The starting design was a helical minibinder of 88 residues, modelled against a polymerase beta nucleotidyltransferase domain-containing protein from Clostridia.

Target sequence: MIKGKKIIVEGNERLLEYLKKNNNILLATVFGSYVDGSFDYRFSDIDIALLFKKHISLLDEATIMSILSDILNFEKVDLLNLNKANFILRYKAVVKGKILYESDPELKDNYIESILNSYRLHYYRYKKMQNEFLQNIGG

Starting binder sequence: SYMYANMLRFLIKYLREAPADPDVQRAAQQIFDMIIERFEGEDEEVVRLARRAARYLRRLVRDQTPENAEDLIRAVQELRRRVREAES

Backbone model:
């Protein structure tokens, strides 16, 4: 049993130092299999989400992801750019994830509230469409 | 450190998702150029494979077919395997 392989993401001081130094990073989370108990270092990715103050290029995203892989000494690190993510991914990454770093607690709280509002709005739209479908098949 | 191999892993993901996206194609060219600059005079097989990948990228840009996208992805996968070896 390969129980001894542990990749430290929460509480990783090198990771936190990197995140703090980058003034363009507003929020960082870890999510997916790493936090839901199904992580297997042989097959799983470590999913890290970042929220940026200013949008960055895809080359910059690749560079950051590569730096994160080096810091974690783990090849299968995936970066989610929260600025470009749909509401489902934002909810999964931020609400269901674990916060690694936040530049401003109030900004983080407001961002979480905006995600929850978007999720509630899309649930409402789904229910409305479902009701309209049911009314139409009756006729 | 597997910096360039990791960048190529990132690129493969985006090429699979959106090979026709101009931002993805631009990032691809930028990454190939960085690899050529890094390994020129040090690992000429890496340089050869990076230039080959750049030729496939130009083909995809000119003719945006699934076949040309898959050819590029395969070229990048081969480049990544060699780069990863060179970085180990």
């Amino acid at each position: 049993m390969i129980k001894g392989k542990k990749i430290i993401v929460e509480g990783n001081e090198r990771l936190l130092e990197y995140l703090k130094k980058n003034n363009n990073i507003l929020l960082a989370t870890v999510f997916g299999s790493y936090v839901d108990g199904s992580f297997d270092y042989r097959f799983s990715d470590i999913d890290i989400a970042l929220l940026f103050k200013k949008h960055i290029s895809l080359l910059d995203e690749a560079t950051i992801m590569s730096i994160l892989s080096d810091i974690l000494n783990f090849e299968k690190v995936d970066l989610l750019n929260l600025n470009k993510a749909n509401f489902i991914l934002r909810y999964k990454a931020v609400v269901k994830g674990k916060i690694l770093y936040e530049s401003d607690p109030e900004l983080k709280d407001n961002y979480i509230e905006s995600i929850l509002n978007s999720y509630r709005l899309h649930y409402y739209r789904y229910k409305k469409m479902q009701n309209e479908f049911l009314q139409n098949i009756g006729g | 450190s597997y910096m360039y191999a990791n960048m190529l892993r990132f690129l493969i993901k985006y090429l699979r998702e959106a090979p026709a996206d101009p931002d993805v194609q631009r990032a691809a060219q930028q990454i190939f150029d960085m690899i050529i600059e890094r390994f020129e005079g040090e690992d000429e097989e890496v340089v050869r494979l990076a230039r080959r990948a750049a030729r496939y990228l130009r083909r995809l840009v000119r003719d945006q077919t699934p076949e040309n996208a898959e050819d590029l992805i395969r070229a990048v996968q081969e480049l990544r395997r060699r780069v990863r070896e060179a970085e180990s």

The binder's first two helices lay against a target helix running from Leu58 to Asp70. Nearby, arginines from binder helices 1 and 4 reached the target's acidic Asp45, Glu75 and Asp78. All structures and binding changes described here were computed predictions, not measurements.

The first step applied Phe10Leu and Arg84Lys to this design, the initial reference. Phe10, in helix 1, nestled among the target's Leu58, Glu61, Ala62 and Met65, while Arg84, in helix 4, formed a salt bridge with Glu75. The pair was predicted to impair binding severely. Lys84 kept the bridge and binder Tyr14 gained a hydrogen bond to Glu61, but Leu10 reached only Ala62 and Met65, suggesting that it covered too little surface.

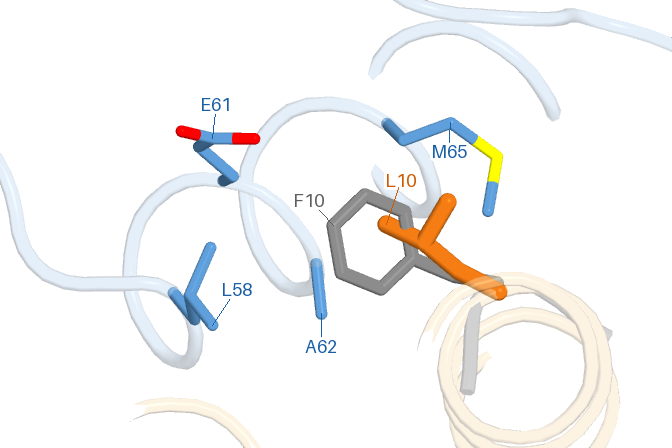
Phe10Leu beside target Leu58, Glu61, Ala62 and Met65, with the old side chain gray, the new one orange and target residues blue. In every panel, a dashed line is a polar contact in that particular model; the description keeps to bonds found in a majority of the models.

The next step changed the same phenylalanine through Phe10Met and added Ile31Val in helix 2, where Ile31 grazed target Leu59 and Ala62. The modelled interface deteriorated. Val31 brushed only Leu59, and Met10 lost Leu58 and Glu61. Binder Tyr14 formed hydrogen bonds to both, apparently without making up for the missing ring.

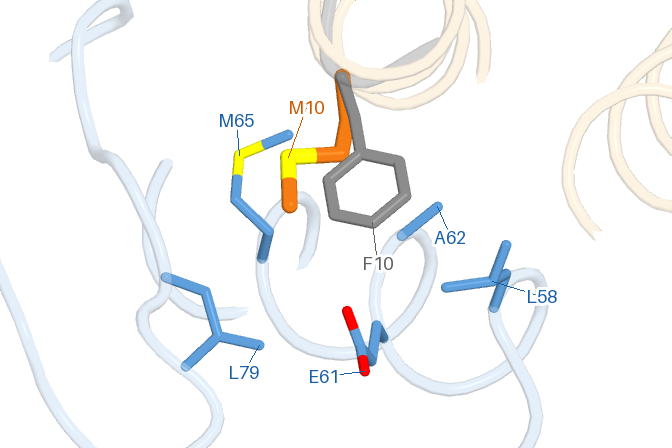
Phe10Met with target Leu58, Glu61, Ala62 and Met65.

Asn6Ile replaced a helix 1 residue that rested against target Ser66. It was predicted to be deleterious. Ile6 spread across Met65, Ser66 and Ser69, but the backbone hydrogen bond between binder Met3 and Ser66 disappeared. The larger side chain may have gained contact at the expense of its neighbours' fit.

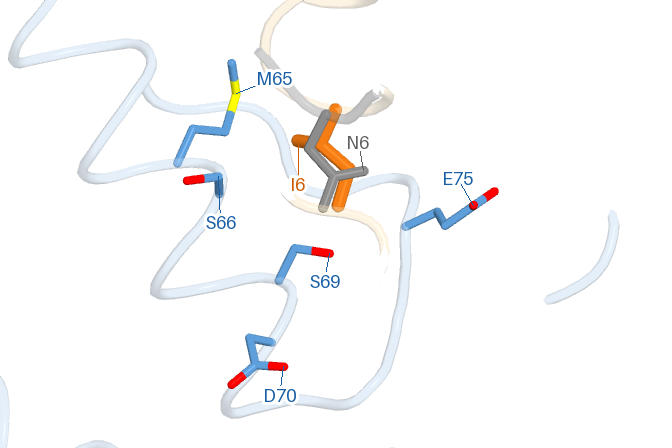
Asn6Ile with target Met65, Ser66, Ser69, Asp70 and Glu75.

In helix 2, Asp23Trp and Met34Ile altered residues lying against target Leu58 and Leu59, respectively. The modelled interface deteriorated sharply. Trp23 only skimmed Leu58 despite its size, while Ile34 still met Leu59. Poorly accommodated bulk or branching near the helical backbone could have been responsible, but the two were not tested separately.

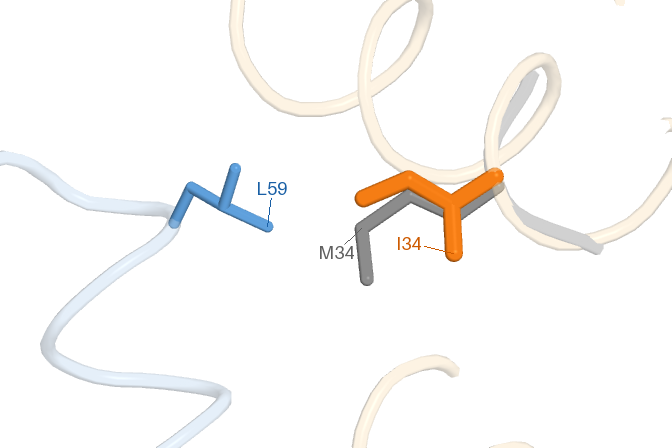
Met34Ile beside target Leu59.

Tyr2Val came with Arg80Lys. Tyr2, in the binder's opening loop, lightly touched target Asp70, and Arg80, in helix 4, formed a salt bridge with Glu75. Together the mutations were predicted to impair binding. Val2 grazed Ser66 and Lys80 lost the bridge, perhaps because lysine has less reach than arginine.

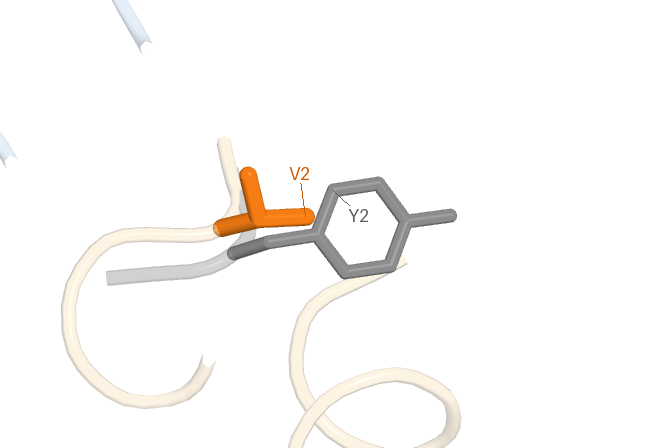
Tyr2Val, with no target residue near enough to be drawn.

Arg80Phe then changed that partner of Glu75 alone. This was predicted to be deleterious. The uncharged ring made scant contact with the glutamate, supporting the idea that the salt bridge was useful.

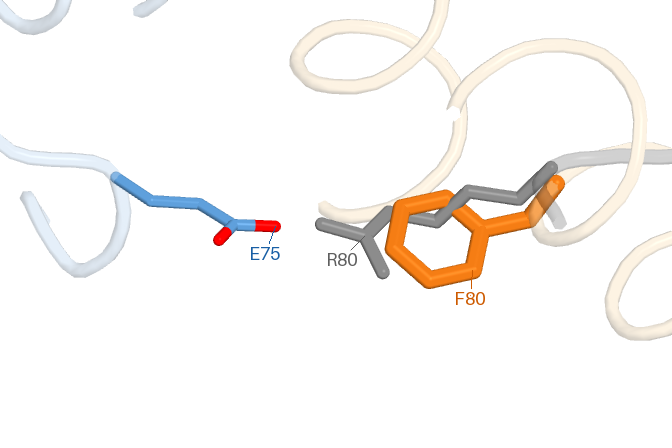
Arg80Phe beside target Glu75.

Met3Lys and Arg84His followed, at residues that made a backbone hydrogen bond to target Ser66 and a salt bridge to Glu75, respectively. The combination was predicted to be neutral, and the starting design remained the reference. Lys3 preserved the backbone bond, whereas His84 hardly reached Glu75. The bridge from position 84 therefore seemed more dispensable than that from position 80.

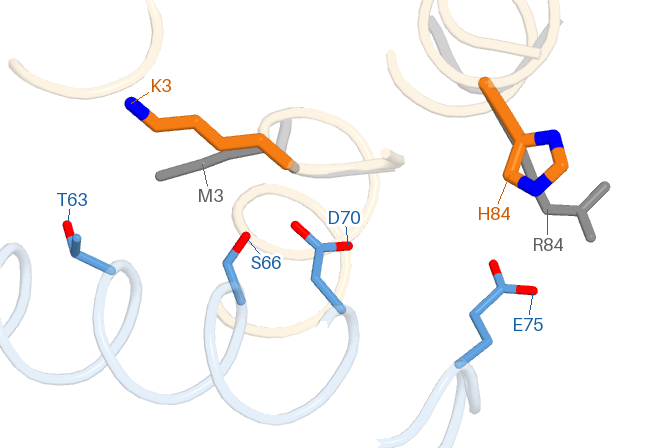
Met3Lys and Arg84His with target Thr63, Ser66, Asp70 and Glu75.

Tyr14Gln exchanged a helix 1 ring that leaned on target Leu58. The mutation was predicted to improve binding and was carried into the reference. Gln14 had only a glancing contact with Leu58, so the contacts did not explain the gain. Possibly a slimmer, flexible side chain sat more comfortably there.

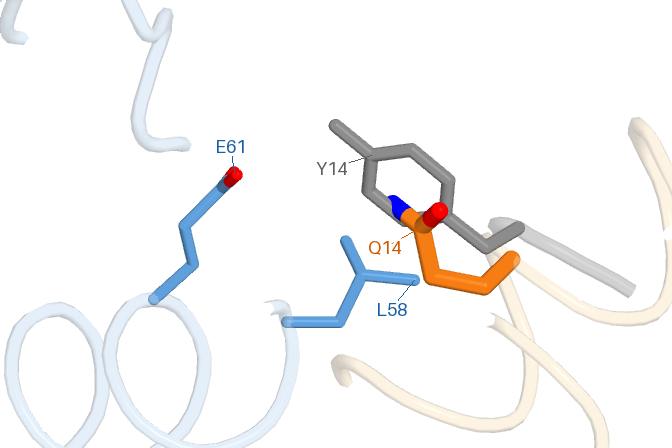
Tyr14Gln with target Leu58 and Glu61.

The following step combined Met3Arg and Asn6Val. In the reference, Met3 made its backbone hydrogen bond to target Ser66, while Asn6 touched Ser66 and hydrogen-bonded to Asp70. The modelled interface improved, and both mutations joined Gln14 in the reference. Arg3 lay against Ser66, and Val6 against Met65, Ser66, Ser69 and Glu75. Binder Ser1 and Tyr2 gave up hydrogen bonds to Asp70, while Tyr2 and Arg84 settled against Glu75. Broader packing apparently outweighed the lost bonds. Valine may have fitted where isoleucine was too large, although the two were tried in different backgrounds.

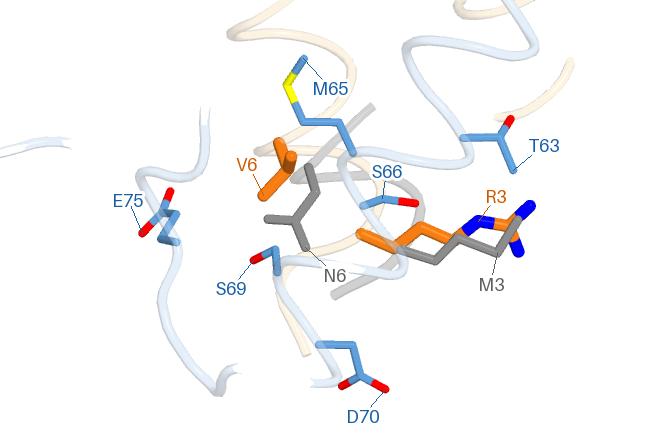
Asn6Val and Met3Arg with target Thr63, Met65, Ser66, Ser69, Asp70 and Glu75.

Arg9Asn shortened a helix 1 residue that formed salt bridges with target Asp45 and Asp78 and lay along Lys76. It was predicted to impair binding. Asn9 instead hydrogen-bonded to Glu75, and binder Arg80 lost its bridge to that glutamate. The new bond may thus have displaced a more useful interaction.

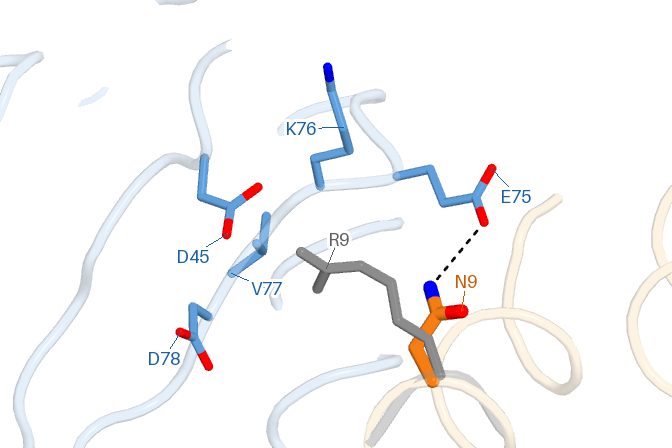
Arg9Asn with target Asp45, Glu75, Lys76, Val77 and Asp78.

Tyr2Asp and Ile31Tyr came next. Tyr2 now rested on target Glu75, and Ile31 sat just within reach of Leu59 and Ala62. The pair was predicted to be strongly deleterious. The binder could not be placed reliably, leaving no trustworthy contacts to read. Repulsion between Asp2 and Glu75, or crowding by Tyr31, remained conjecture.

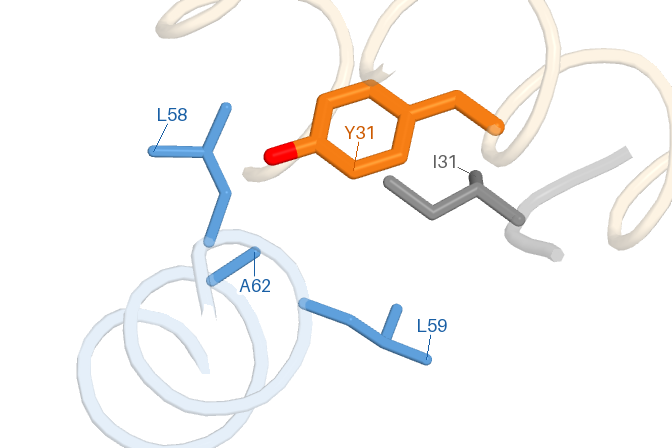
Ile31Tyr with target Leu58, Leu59 and Ala62.

Ala27Pro changed a helix 2 residue touching target Leu58, while Arg80His replaced an arginine bridging to Glu75. The modelled interface deteriorated. Pro27 met both Leu58 and Leu59, but His80 had no stable partner, and binder Val6 and Met34 lost Ser69 and Leu59, respectively. The missing bridge and proline's tendency to distort helices were both plausible causes.

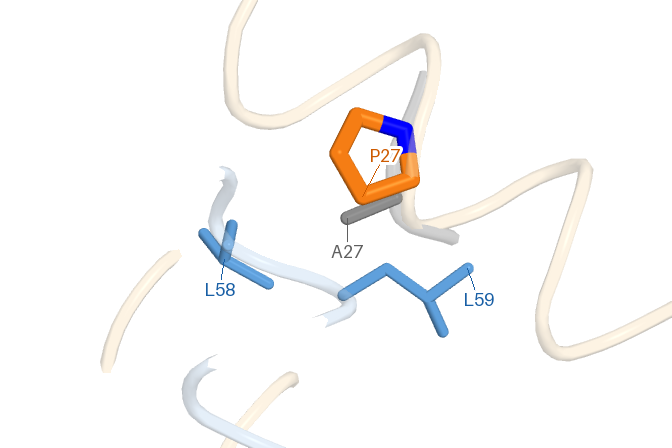
Ala27Pro with target Leu58 and Leu59.

Another step paired Arg9Met, at the partner of target Asp45 and Asp78, with Val24Thr, at a helix 2 contact with Leu58. The result was predicted to be neutral, and neither was kept. Met9 merely brushed Glu75, as Thr24 did Leu58. The salt bridges of Arg9 thus appeared replaceable, hinting that asparagine's earlier cost came from disturbing Arg80 or from being less suited to a helix.

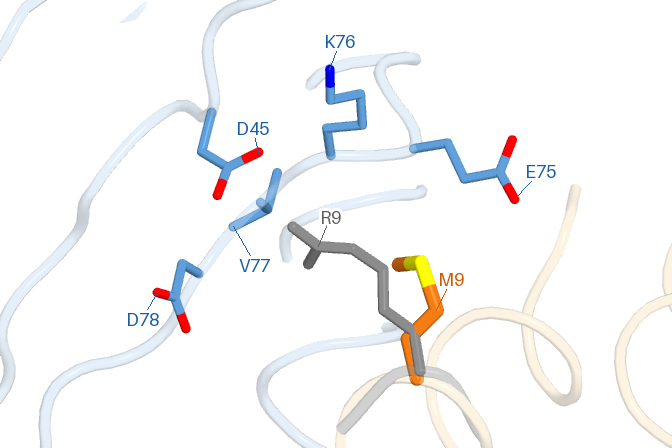
Arg9Met with target Asp45, Glu75, Lys76, Val77 and Asp78.

Arg9Pro replaced the same bridging arginine, alongside Gln30Arg at a helix 2 contact with target Leu59. These mutations were predicted to impair binding greatly. Arg30 still met Leu59, but Pro9 made no lasting contact, binder Tyr2 and Arg3 lost their packing, and the Arg80 bridge broke. Proline lacks the backbone hydrogen that a helix uses for bonding, so it probably unsettled helix 1.

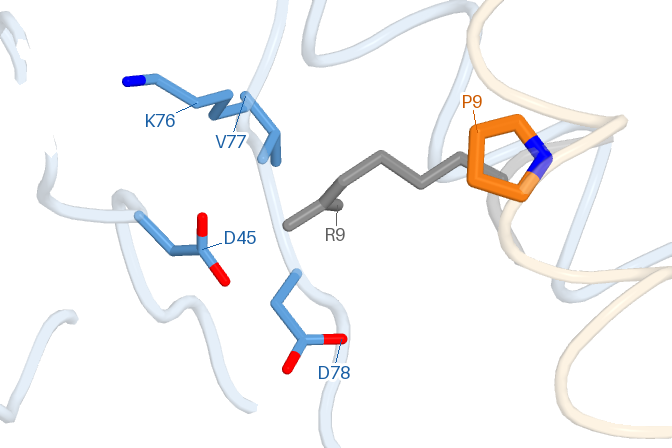
Arg9Pro with target Asp45, Lys76, Val77 and Asp78.

Arg3His and Phe10Trp altered the binder's contact with target Ser66 and its ring among Leu58, Glu61, Ala62 and Met65. The modelled interface deteriorated. His3 gained a hydrogen bond to Ser66 and binder Ser1 regained one to Asp70, but Trp10 missed Glu61. The larger ring may have matched the surface less closely.

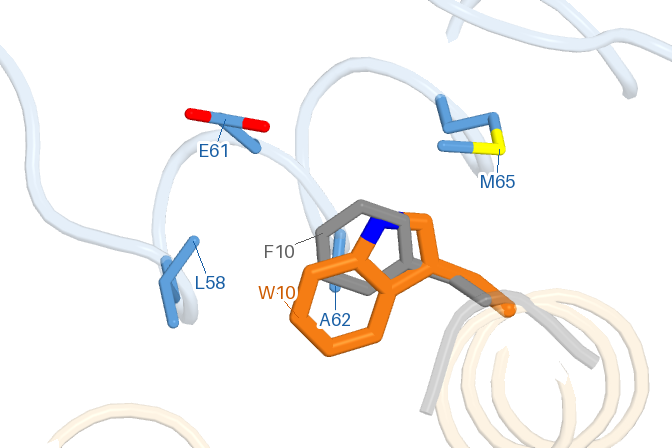
Phe10Trp with target Leu58, Glu61, Ala62 and Met65.

Val6Asn restored the original residue where valine touched target Met65, Ser66, Ser69 and Glu75. The reversal was predicted to be deleterious. Asn6 lay against Ser66 alone, and although the opening loop's hydrogen bonds to Asp70 returned, packing by binder Tyr2, Arg3 and Arg84 was lost. Because Arg3 stayed in the sequence, this step isolated a benefit from valine.

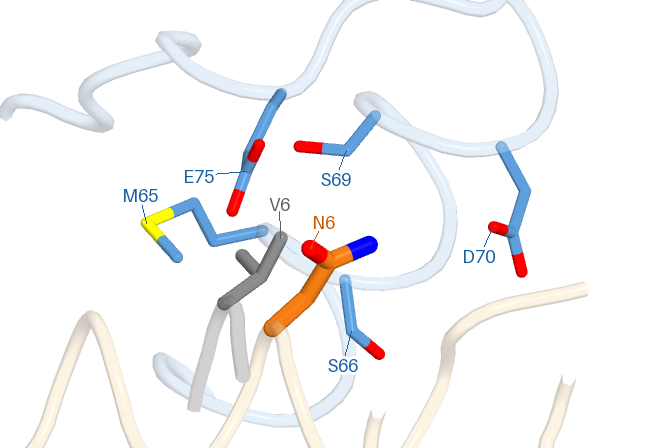
Val6Asn with target Met65, Ser66, Ser69, Asp70 and Glu75.

Phe10Ser, made on its own, exchanged the ring spanning target Leu58, Glu61, Ala62 and Met65 for a small polar group. It was predicted to impair binding. Ser10 retained only Ala62 and Met65, suggesting that the ring's wider nonpolar coverage mattered in itself.

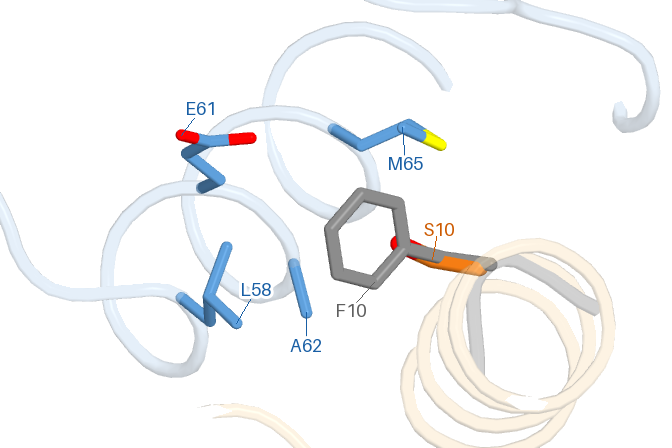
Phe10Ser with target Leu58, Glu61, Ala62 and Met65.

The best design overall carried Met3Arg, Asn6Val and Tyr14Gln. Its interface was modelled with confidence, and its predicted binding was far better than that of the starting design.

Final binder sequence: SYRYAVMLRFLIKQLREAPADPDVQRAAQQIFDMIIERFEGEDEEVVRLARRAARYLRRLVRDQTPENAEDLIRAVQELRRRVREAES

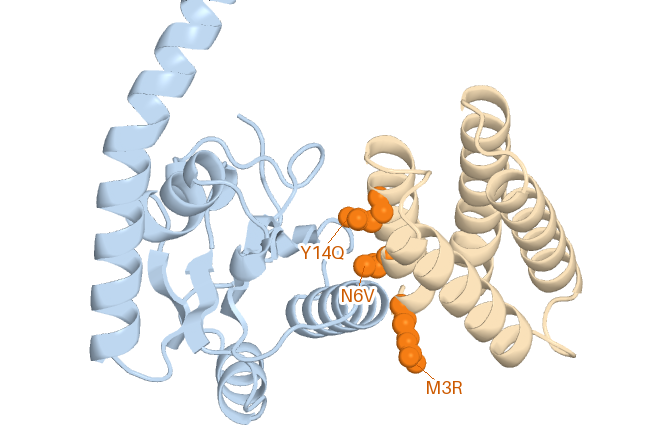
The final complex, with the target pale blue, the binder pale orange and side chains that differ from the start shown as orange spheres.

Overall, the predictions favored closely fitted nonpolar side chains along the target helix: a compact valine at binder position 6, by Met65 and Ser69, and phenylalanine at position 10, where every replacement lost contact with Glu61. They also favored arginine at position 80 to pair with target Glu75, and glutamine over tyrosine at position 14. Binder Val24, Ala27, Gln30 and Met34 covered target Leu58 and Leu59, though none was tested alone. The salt bridges from positions 9 and 84 seemed less essential. The changes to avoid were isoleucine or asparagine at position 6, asparagine at position 9, resizing Phe10 and removing Arg80. On the weaker evidence of paired mutations, the predictions also disfavored prolines in the contacting helices and large aromatic residues at positions 23 and 31.